# Fitting a minibinder to an XRE-family helix-turn-helix domain

On this site, valine, leucine and isoleucine side chains lie among glutamates, lysines and an aspartate. A binder faces the problem of covering a greasy helical surface without stranding the neighbouring charges away from water. The target is a Bacillota transcriptional regulator with an XRE-family helix-turn-helix domain, and the sequence may represent just one domain of it.

Target sequence: MSNEVSKILGEVIKKARIKKSLTQQELSEKVNISRNFISDIERGRYTPSTENLILLAKTLEIDLNLLKNDGNTI

The starting minibinder, 72 residues long: SPFLRELRRFLLRVLDGELSPAEVERRARRFVARLEENAREAARRPGGEEEAREYREFIVLMSYLIARARAQ

Co-folded model of the target and the binder:
């Protein structure tokens, strides 16, 4: 059953991936999860295991650490 | 579900950088408490363990956000 939880998780993961400018293939390589599973997760068809959710969160959120953009944006 | 819509809105604001680290931690901790209650309630129902597991996935994500916010 596709449900609201799976859809919310997928939307968040997809937005985080796009913010990092990663393709699904590039993300799959970083977390060692097949691209098809990432696609299913992002579309809300599959809720990731706890292990995979932690890997995705670390990969997508760690690099969003906001090093201050104090005049370096050119 | 009003709860899940609220959770979605919070997560999107986090990704967009709209909340200070202190506010992220404060709200994420509140969400953990509500998610834990929802998971317990779901687990009590026949066939509710899959729903409970899904709420626990959000608790994992909230715990990660709390840890990240505290490091900032």
């Amino acid at each position: 059953m596709s449900n609201e939880v799976s859809k919310i998780l997928g939307e968040v993961i997809k937005k985080a991936r796009i913010k990092k400018s990663l393709t699904q293939q590039e993300l799959s390589e970083k977390v060692n999860i097949s691209r098809n599973f990432i696609s299913d997760i992002e579309r809300g068809r599959y809720t990731p295991s706890t292990e995979n959710l932690i890997l995705l969160a670390k990969t997508l959120e760690i690099d969003l650490n906001l090093l201050k953009n104090d005049g370096n944006t050119i | 579900s009003p709860f899940l819509r609220e959770l979605r809105r919070f997560l999107l604001r986090v990704l967009d950088g709209e909340l200070s680290p202190a506010e992220v931690e404060r709200r994420a901790r509140r969400f953990v408490a509500r998610l834990e209650e929802n998971a317990r309630e779901a687990a009590r129902r026949p066939g509710g363990e899959e729903e409970a597991r899904e709420y626990r996935e959000f608790i994992v994500l909230m715990s990660y956000l709390i840890a990240r916010a505290r490091a900032q």

All structures here are models, and every effect on binding is a computed estimate that has not been tested by experiment.

The binder initially engages through its first and third helices. Each mutant is made from the working design, meaning the best so far, and compared with it. Edits carry forward only when a mutant takes over that role.

## Polar contacts of the third helix

Binder Glu54 hydrogen-bonds to target Asn3 and rests against Val5. Does Glu54 to Tyr leave the binder's affinity intact?

No, predicted affinity drops. The mutant has no reliable placement on the target, so it is only an inference that an aromatic ring is too bulky here.

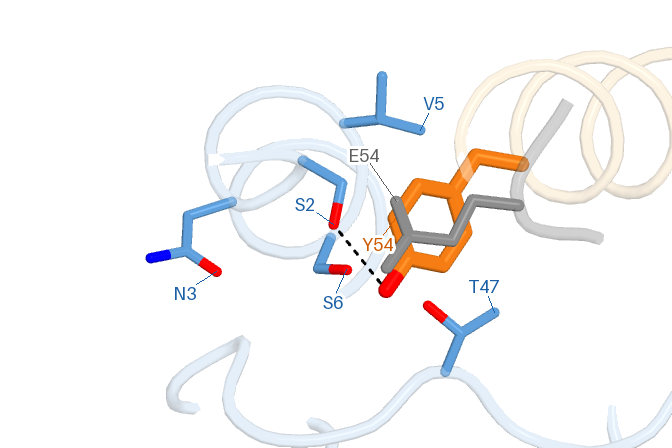
Glu54 to Tyr, with the old side chain gray, the new one orange, and target residues including Asn3 and Val5 blue. Only one of the repeated predictions is pictured each time, with dashes for its possible hydrogen bonds; a bond that most other predictions lack is treated as absent in the text.

Binder Glu57 lies against target Thr47 and Leu53 and hydrogen-bonds to the backbone and side chain of target Thr50. How should Glu57 to Trp rank against the working design?

Below it in predicted binding. The new contacts are uncertain, but the large indole may not fit the space available.

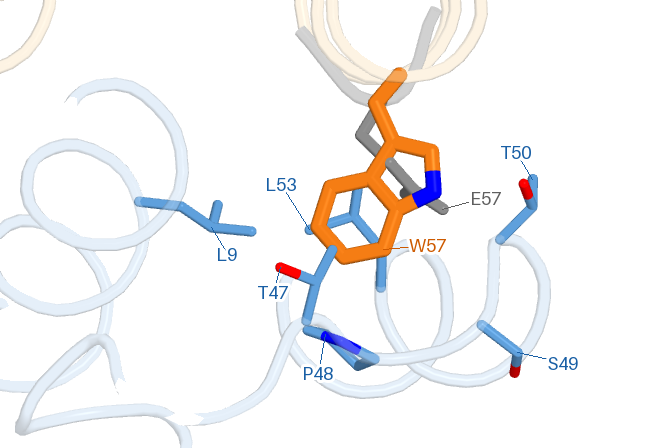
Glu57 to Trp beside target Thr47, Thr50 and Leu53.

Binder Tyr64 touches target Ala57 and Lys58 and hydrogen-bonds to that alanine's backbone. How would you characterise the impact of Tyr64 to Phe on the bound state?

The bound state is predicted to be destabilised, and no dependable arrangement emerges. Since only the hydroxyl is removed, its hydrogen bond probably helps hold this particular pose.

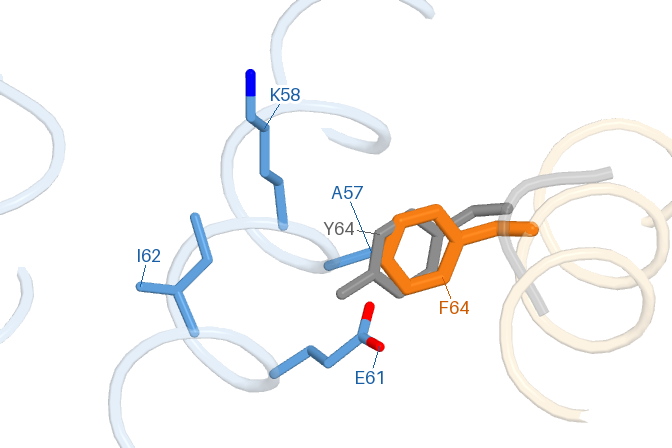
Tyr64 to Phe near target Ala57 and Lys58.

## The binding face of the first helix

Binder Leu15 contacts target Val12, while its backbone hydrogen-bonds to target Lys19. Where does Leu15 to Asn belong: stronger binder, weaker binder, or no change?

It is predicted to be a much weaker binder. The model cannot place it securely, and a short polar amide is presumably poor cover for a hydrophobic valine.

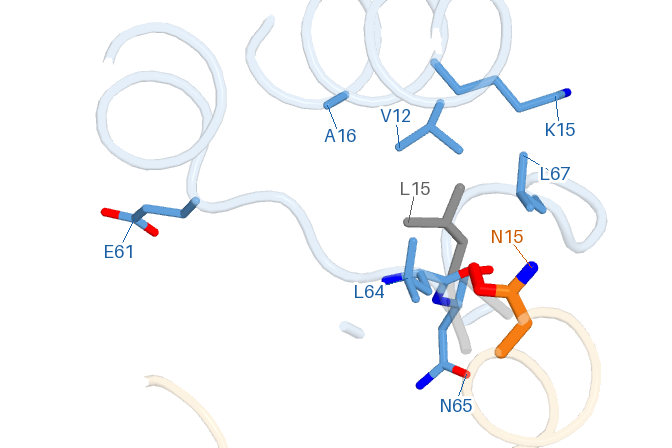
Leu15 to Asn near target Val12, Lys15 and Ala16.

Binder Leu11 also touches target Val12, and binder Tyr64 sits on target Ala57 and Lys58. Is Leu11 to Phe, together with Tyr64 to Arg, deleterious to binding?

Yes, severely so in the prediction, with no trustworthy contacts to inspect. The ring might crowd target Val12, or arginine might be repelled by target Lys58, but the two edits cannot be separated.

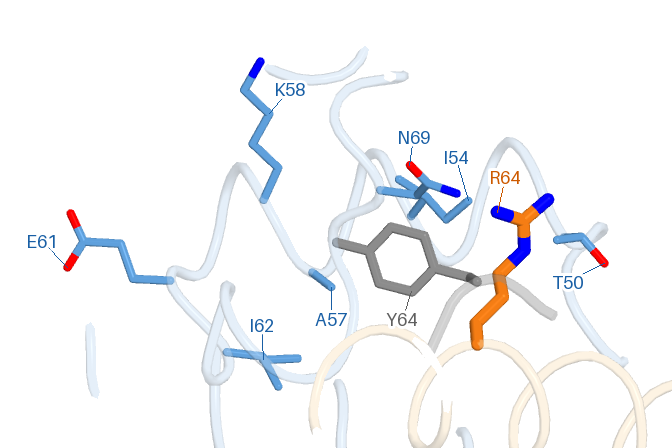
Tyr64 to Arg near target Ile54, Ala57 and Lys58.

Binder Leu4 covers target Glu4 and Val5. Binder Arg8 lies along target Ile8 and Glu11, forming a salt bridge with the latter. Do Leu4 to Met and Arg8 to Gln together leave affinity intact?

No, computed affinity falls, and the bound geometry is uncertain. Neutral glutamine cannot keep the salt bridge, although the more flexible methionine could also be responsible.

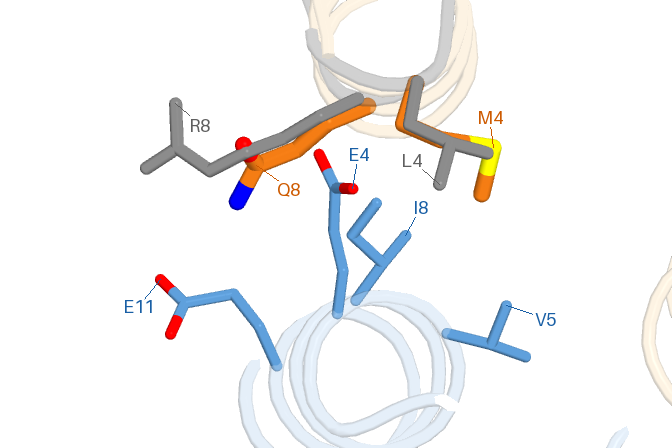
Leu4 to Met and Arg8 to Gln opposite target Glu4, Val5, Ile8 and Glu11.

## Along the target's N-terminal helix

Binder Glu54 still contacts target Asn3 and Val5. How should Glu54 to Gln rank against the working design?

Above it in predicted binding, so this mutant becomes the working design. Gln54 rests against target Ser2 and Val5, without the hydrogen bond to Asn3. Glutamine has nearly the shape of glutamate but no charge, which may make it cheaper to bury partly.

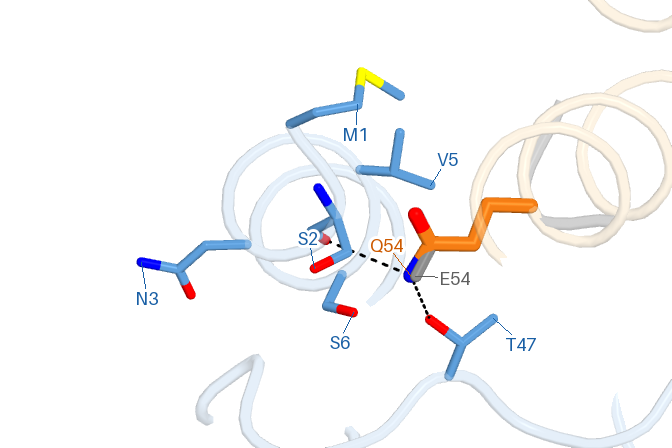
Glu54 to Gln beside target Ser2, Asn3 and Val5.

Binder Leu15 now touches target Val12, Ala16 and Ile62, while binder Phe58 nestles among target Val5, Ile8 and Leu9. How do Leu15 to Phe and Phe58 to Tyr together affect the bound state?

The modelled bound state is greatly destabilised and has no clear geometry. Extra bulk at position 15, a hydroxyl in greasy surroundings at 58, or both could be the cause.

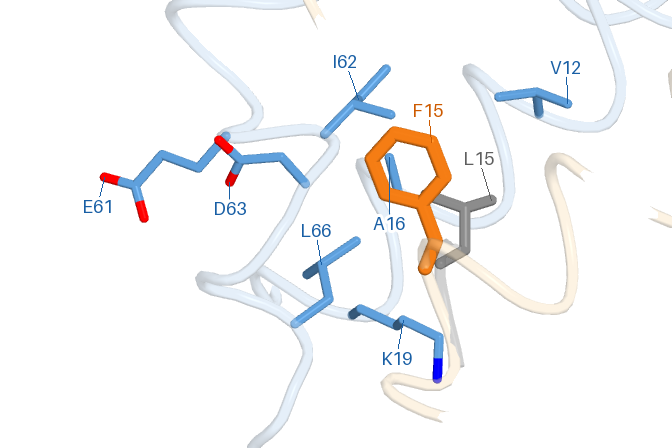
Leu15 to Phe, laid onto the earlier design's pose, near target Val12, Ala16 and Ile62.

Binder Leu4 meets target Glu4 and Val5, and binder Leu15 keeps the same hydrophobic partners. Does Leu4 to Asn with Leu15 to Met give a stronger binder, a weaker binder, or no change?

A far weaker binder is predicted, and its placement is unresolved. Lost hydrophobic cover over target Val5 is a plausible reason, but methionine may contribute.

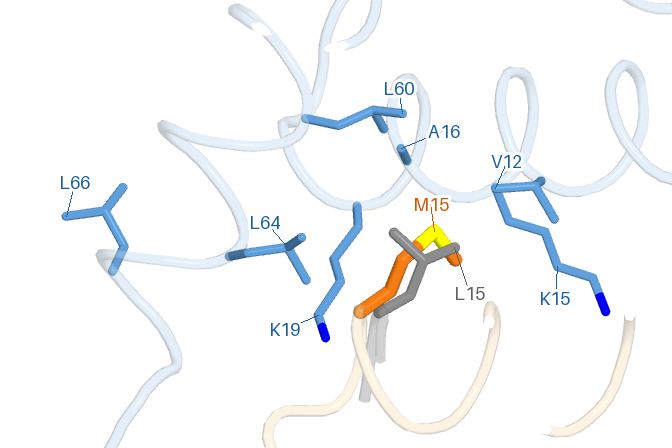
Leu15 to Met near target Val12, Ala16 and Lys19.

Binder Phe58 presses its ring against target Val5, Ile8 and Leu9. Is Phe58 to Arg deleterious to binding?

Yes, the predicted loss is large. No convincing complex results, probably because these hydrocarbon side chains offer nothing to compensate a buried charge.

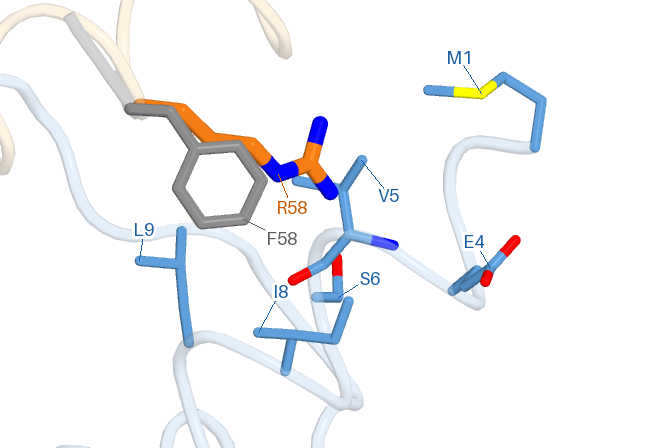
Phe58 to Arg, laid onto the earlier design's pose, near target Val5, Ile8 and Leu9.

## The second helix and the wider interface

Binder Pro21, in the second helix, only grazes target Leu64. Does Pro21 to Ala leave affinity intact?

Predicted affinity actually increases, and the edit joins the working design. Ala21 merely brushes target Leu66, but the pose shifts. Binder Val24 now meets target Leu66, binder Gln54 hydrogen-bonds to target Ser6, and binder Tyr64 trades its hydrogen bond to the target Ala57 backbone for one to Asp63. Removing proline's backbone constraint may let the binder settle differently.

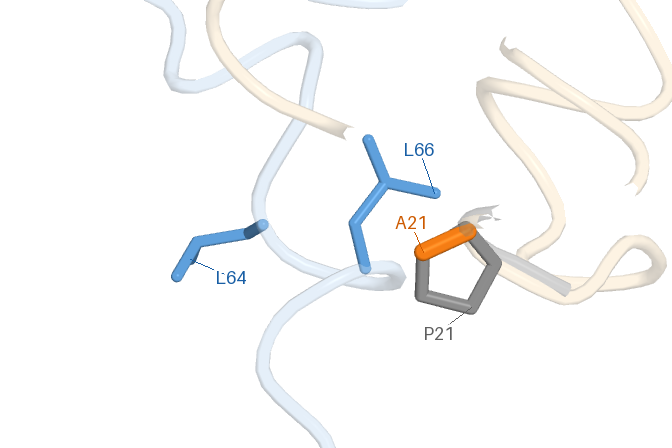
Pro21 to Ala near target Leu64 and Leu66.

Binder Leu4 remains against target Glu4 and Val5. How should Leu4 to Gln rank against the working design?

Far below it in predicted binding. Its contacts cannot be assigned with confidence, but this lone edit suggests that a polar amide cannot replace leucine's hydrophobic fit.

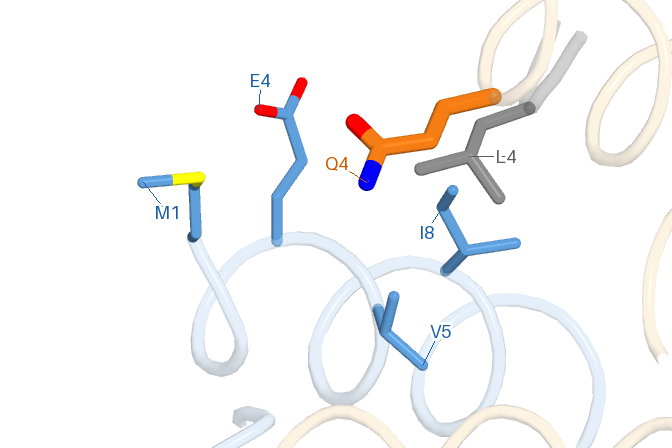
Leu4 to Gln near target Glu4, Val5 and Ile8.

Binder Leu12 touches target Lys15, while binder Glu57 contacts target Thr47 and Leu53 and hydrogen-bonds to Thr50. How would you characterise the joint impact of Leu12 to Phe and Glu57 to Ala?

The bound state is predicted to be stabilised, and both edits carry forward. Phe12 spreads across target Glu11, Val12 and Lys15. Ala57 gives up the hydrogen bonds and only skims target Leu9, Thr47 and Leu53. Target Lys15 also gains contact with binder Leu15 and a salt bridge with binder Asp16, while binder Gln54 now touches target Ser6 without hydrogen-bonding. The broader ring may help, as may shedding a partly buried charge, but neither edit is tested alone.

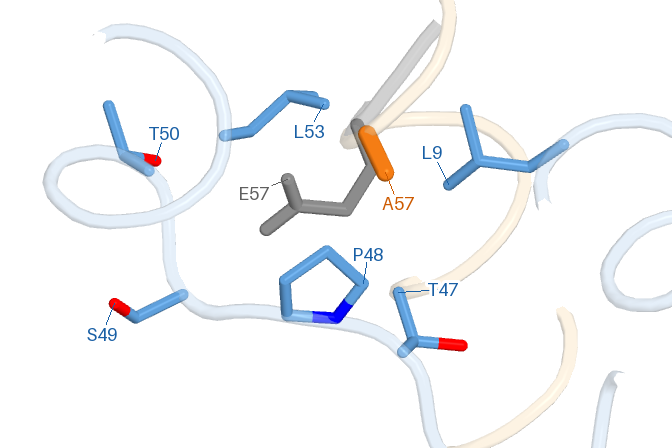
Glu57 to Ala near target Leu9, Thr47, Thr50 and Leu53.

## The hydrophobic centre and its rim

Binder Leu15 now contacts target Val12, Lys15, Ala16 and Ile62. Which bin fits Leu15 to Ile: stronger binder, weaker binder, or no change?

It is predicted to be a stronger binder and becomes the working design. Ile15 keeps those partners, adds target Lys19, and makes a backbone hydrogen bond to target Asn65. Binder Leu4 loses touch with target Ile8, and binder Asp16 loses a salt bridge to target Lys19. Moving the branch point seems to improve the fit at the same size and hydrophobicity.

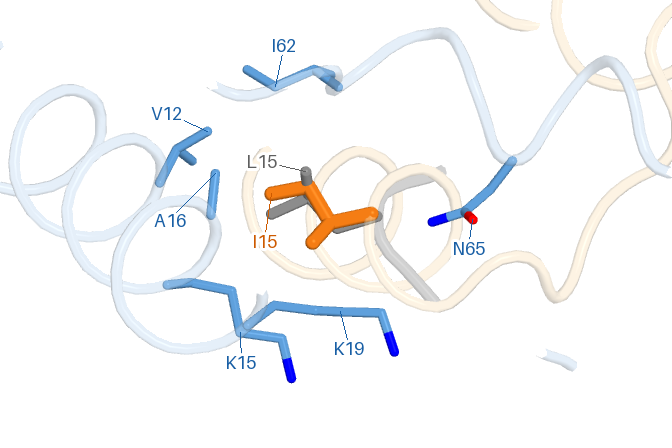
Leu15 to Ile among target Val12, Lys15, Ala16, Lys19, Ile62 and Asn65.

Binder Arg45, in a loop, has no lasting target contact, and binder Leu61 lightly brushes target Leu9, Leu53 and Ala57. Is Arg45 to Lys with Leu61 to Tyr deleterious?

Yes, predicted binding suffers badly. Lys45 stays unengaged and Tyr61 reaches target Val12 and Ala57, but binder Val24 leaves target Leu66, and binder Tyr64 and Arg68 no longer pack against target Asp63. The larger ring may wedge the surfaces apart, though its effect is not isolated.

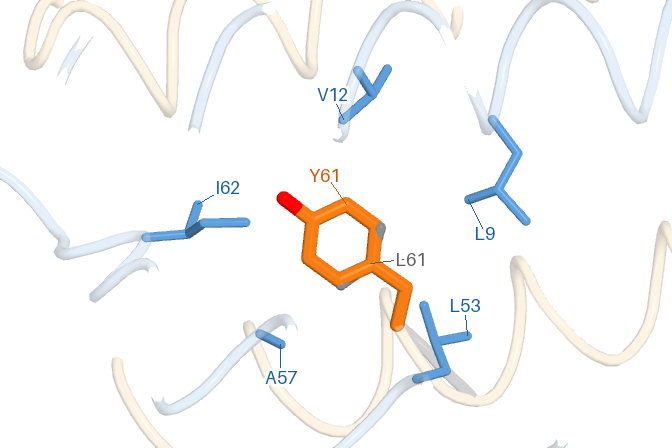
Leu61 to Tyr near target Leu9, Val12, Leu53 and Ala57.

Binder Leu4 covers target Glu4 and Val5, and binder Val14 sits at the fringe of target Ile62, Asn65 and Leu66. Do Leu4 to Tyr and Val14 to Glu together leave affinity intact?

No, computed affinity drops sharply. Tyr4 adds target Ile8 and binder Arg68 reaches target Glu61, but Glu14 finds no stable partner. Binder Ser1 loses its backbone hydrogen bond to target Glu4, and binder Val24 and Gln54 lose target Leu66 and Ser6, respectively. Either the new bulk or the new charge could unseat the first helix.

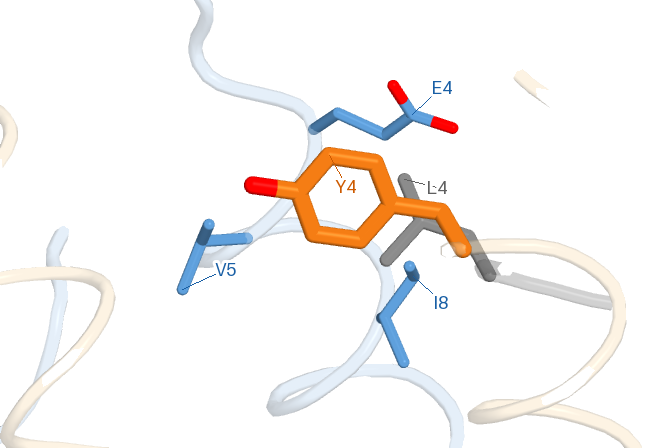
Leu4 to Tyr beside target Glu4, Val5 and Ile8.

Binder Tyr64 now lies against target Ile54, Ala57, Lys58 and Asp63, hydrogen-bonding to the aspartate. How should Tyr64 to Phe rank against this working design?

About level in predicted binding, so tyrosine stays. Phe64 loses the hydrogen bond and target Ile54 but keeps its other contacts. The same edit was costly earlier, which suggests that the remodelled interface depends less on the hydroxyl.

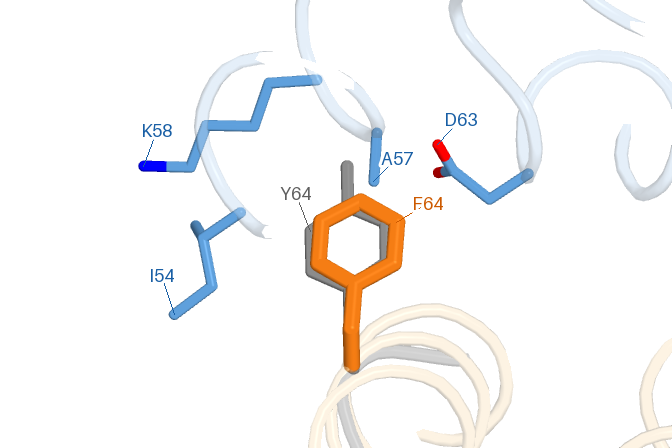
Tyr64 to Phe beside target Ile54, Ala57, Lys58 and Asp63.

## The whole interface

The best design carries Leu12 to Phe, Leu15 to Ile, Pro21 to Ala, Glu54 to Gln and Glu57 to Ala. Its predicted binding is far better than that of the starting design, and its interface is modelled with confidence.

Final sequence: SPFLRELRRFLFRVIDGELSAAEVERRARRFVARLEENAREAARRPGGEEEARQYRAFIVLMSYLIARARAQ

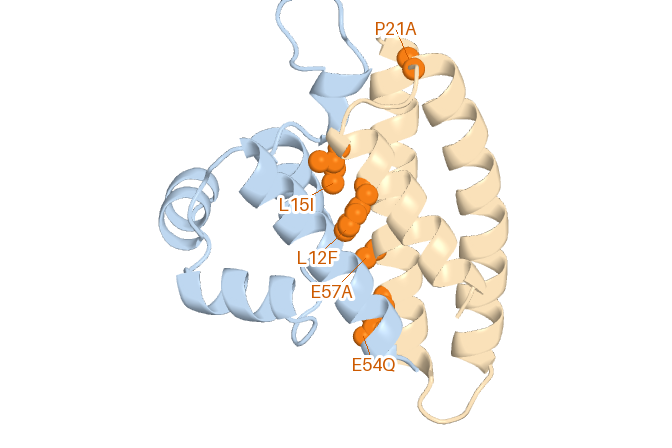
The final complex, with the target pale blue, the binder pale orange, and side chains that differ from the start as orange spheres.

The predictions favor closely fitted hydrophobic cover along the target's N-terminal helix. Binder Leu4 and Phe58 cover target Val5, with Phe58 extending to Ile8 and Leu9, while binder Leu11, Phe12 and Ile15 surround target Val12. Isoleucine is the best residue tried at binder position 15.

At the rim, they favor neutral glutamine at binder position 54 and alanine over proline at 21, and they accept a small side chain at 57 when paired with Phe12. Either tyrosine or phenylalanine serves at 64 in the final pose. Binder Arg8, Asp16 and Arg68 complement target Glu11, Lys15 and Asp63, respectively, although none of these salt bridges is tested alone.

The models argue against polar amides at binder positions 4 and 15, arginine at 58, and large aromatics at 54 and 57. Paired edits warn more tentatively against extra bulk at 11 or 61 and a charge at 14. They favor added contact where the rest of the interface stays seated.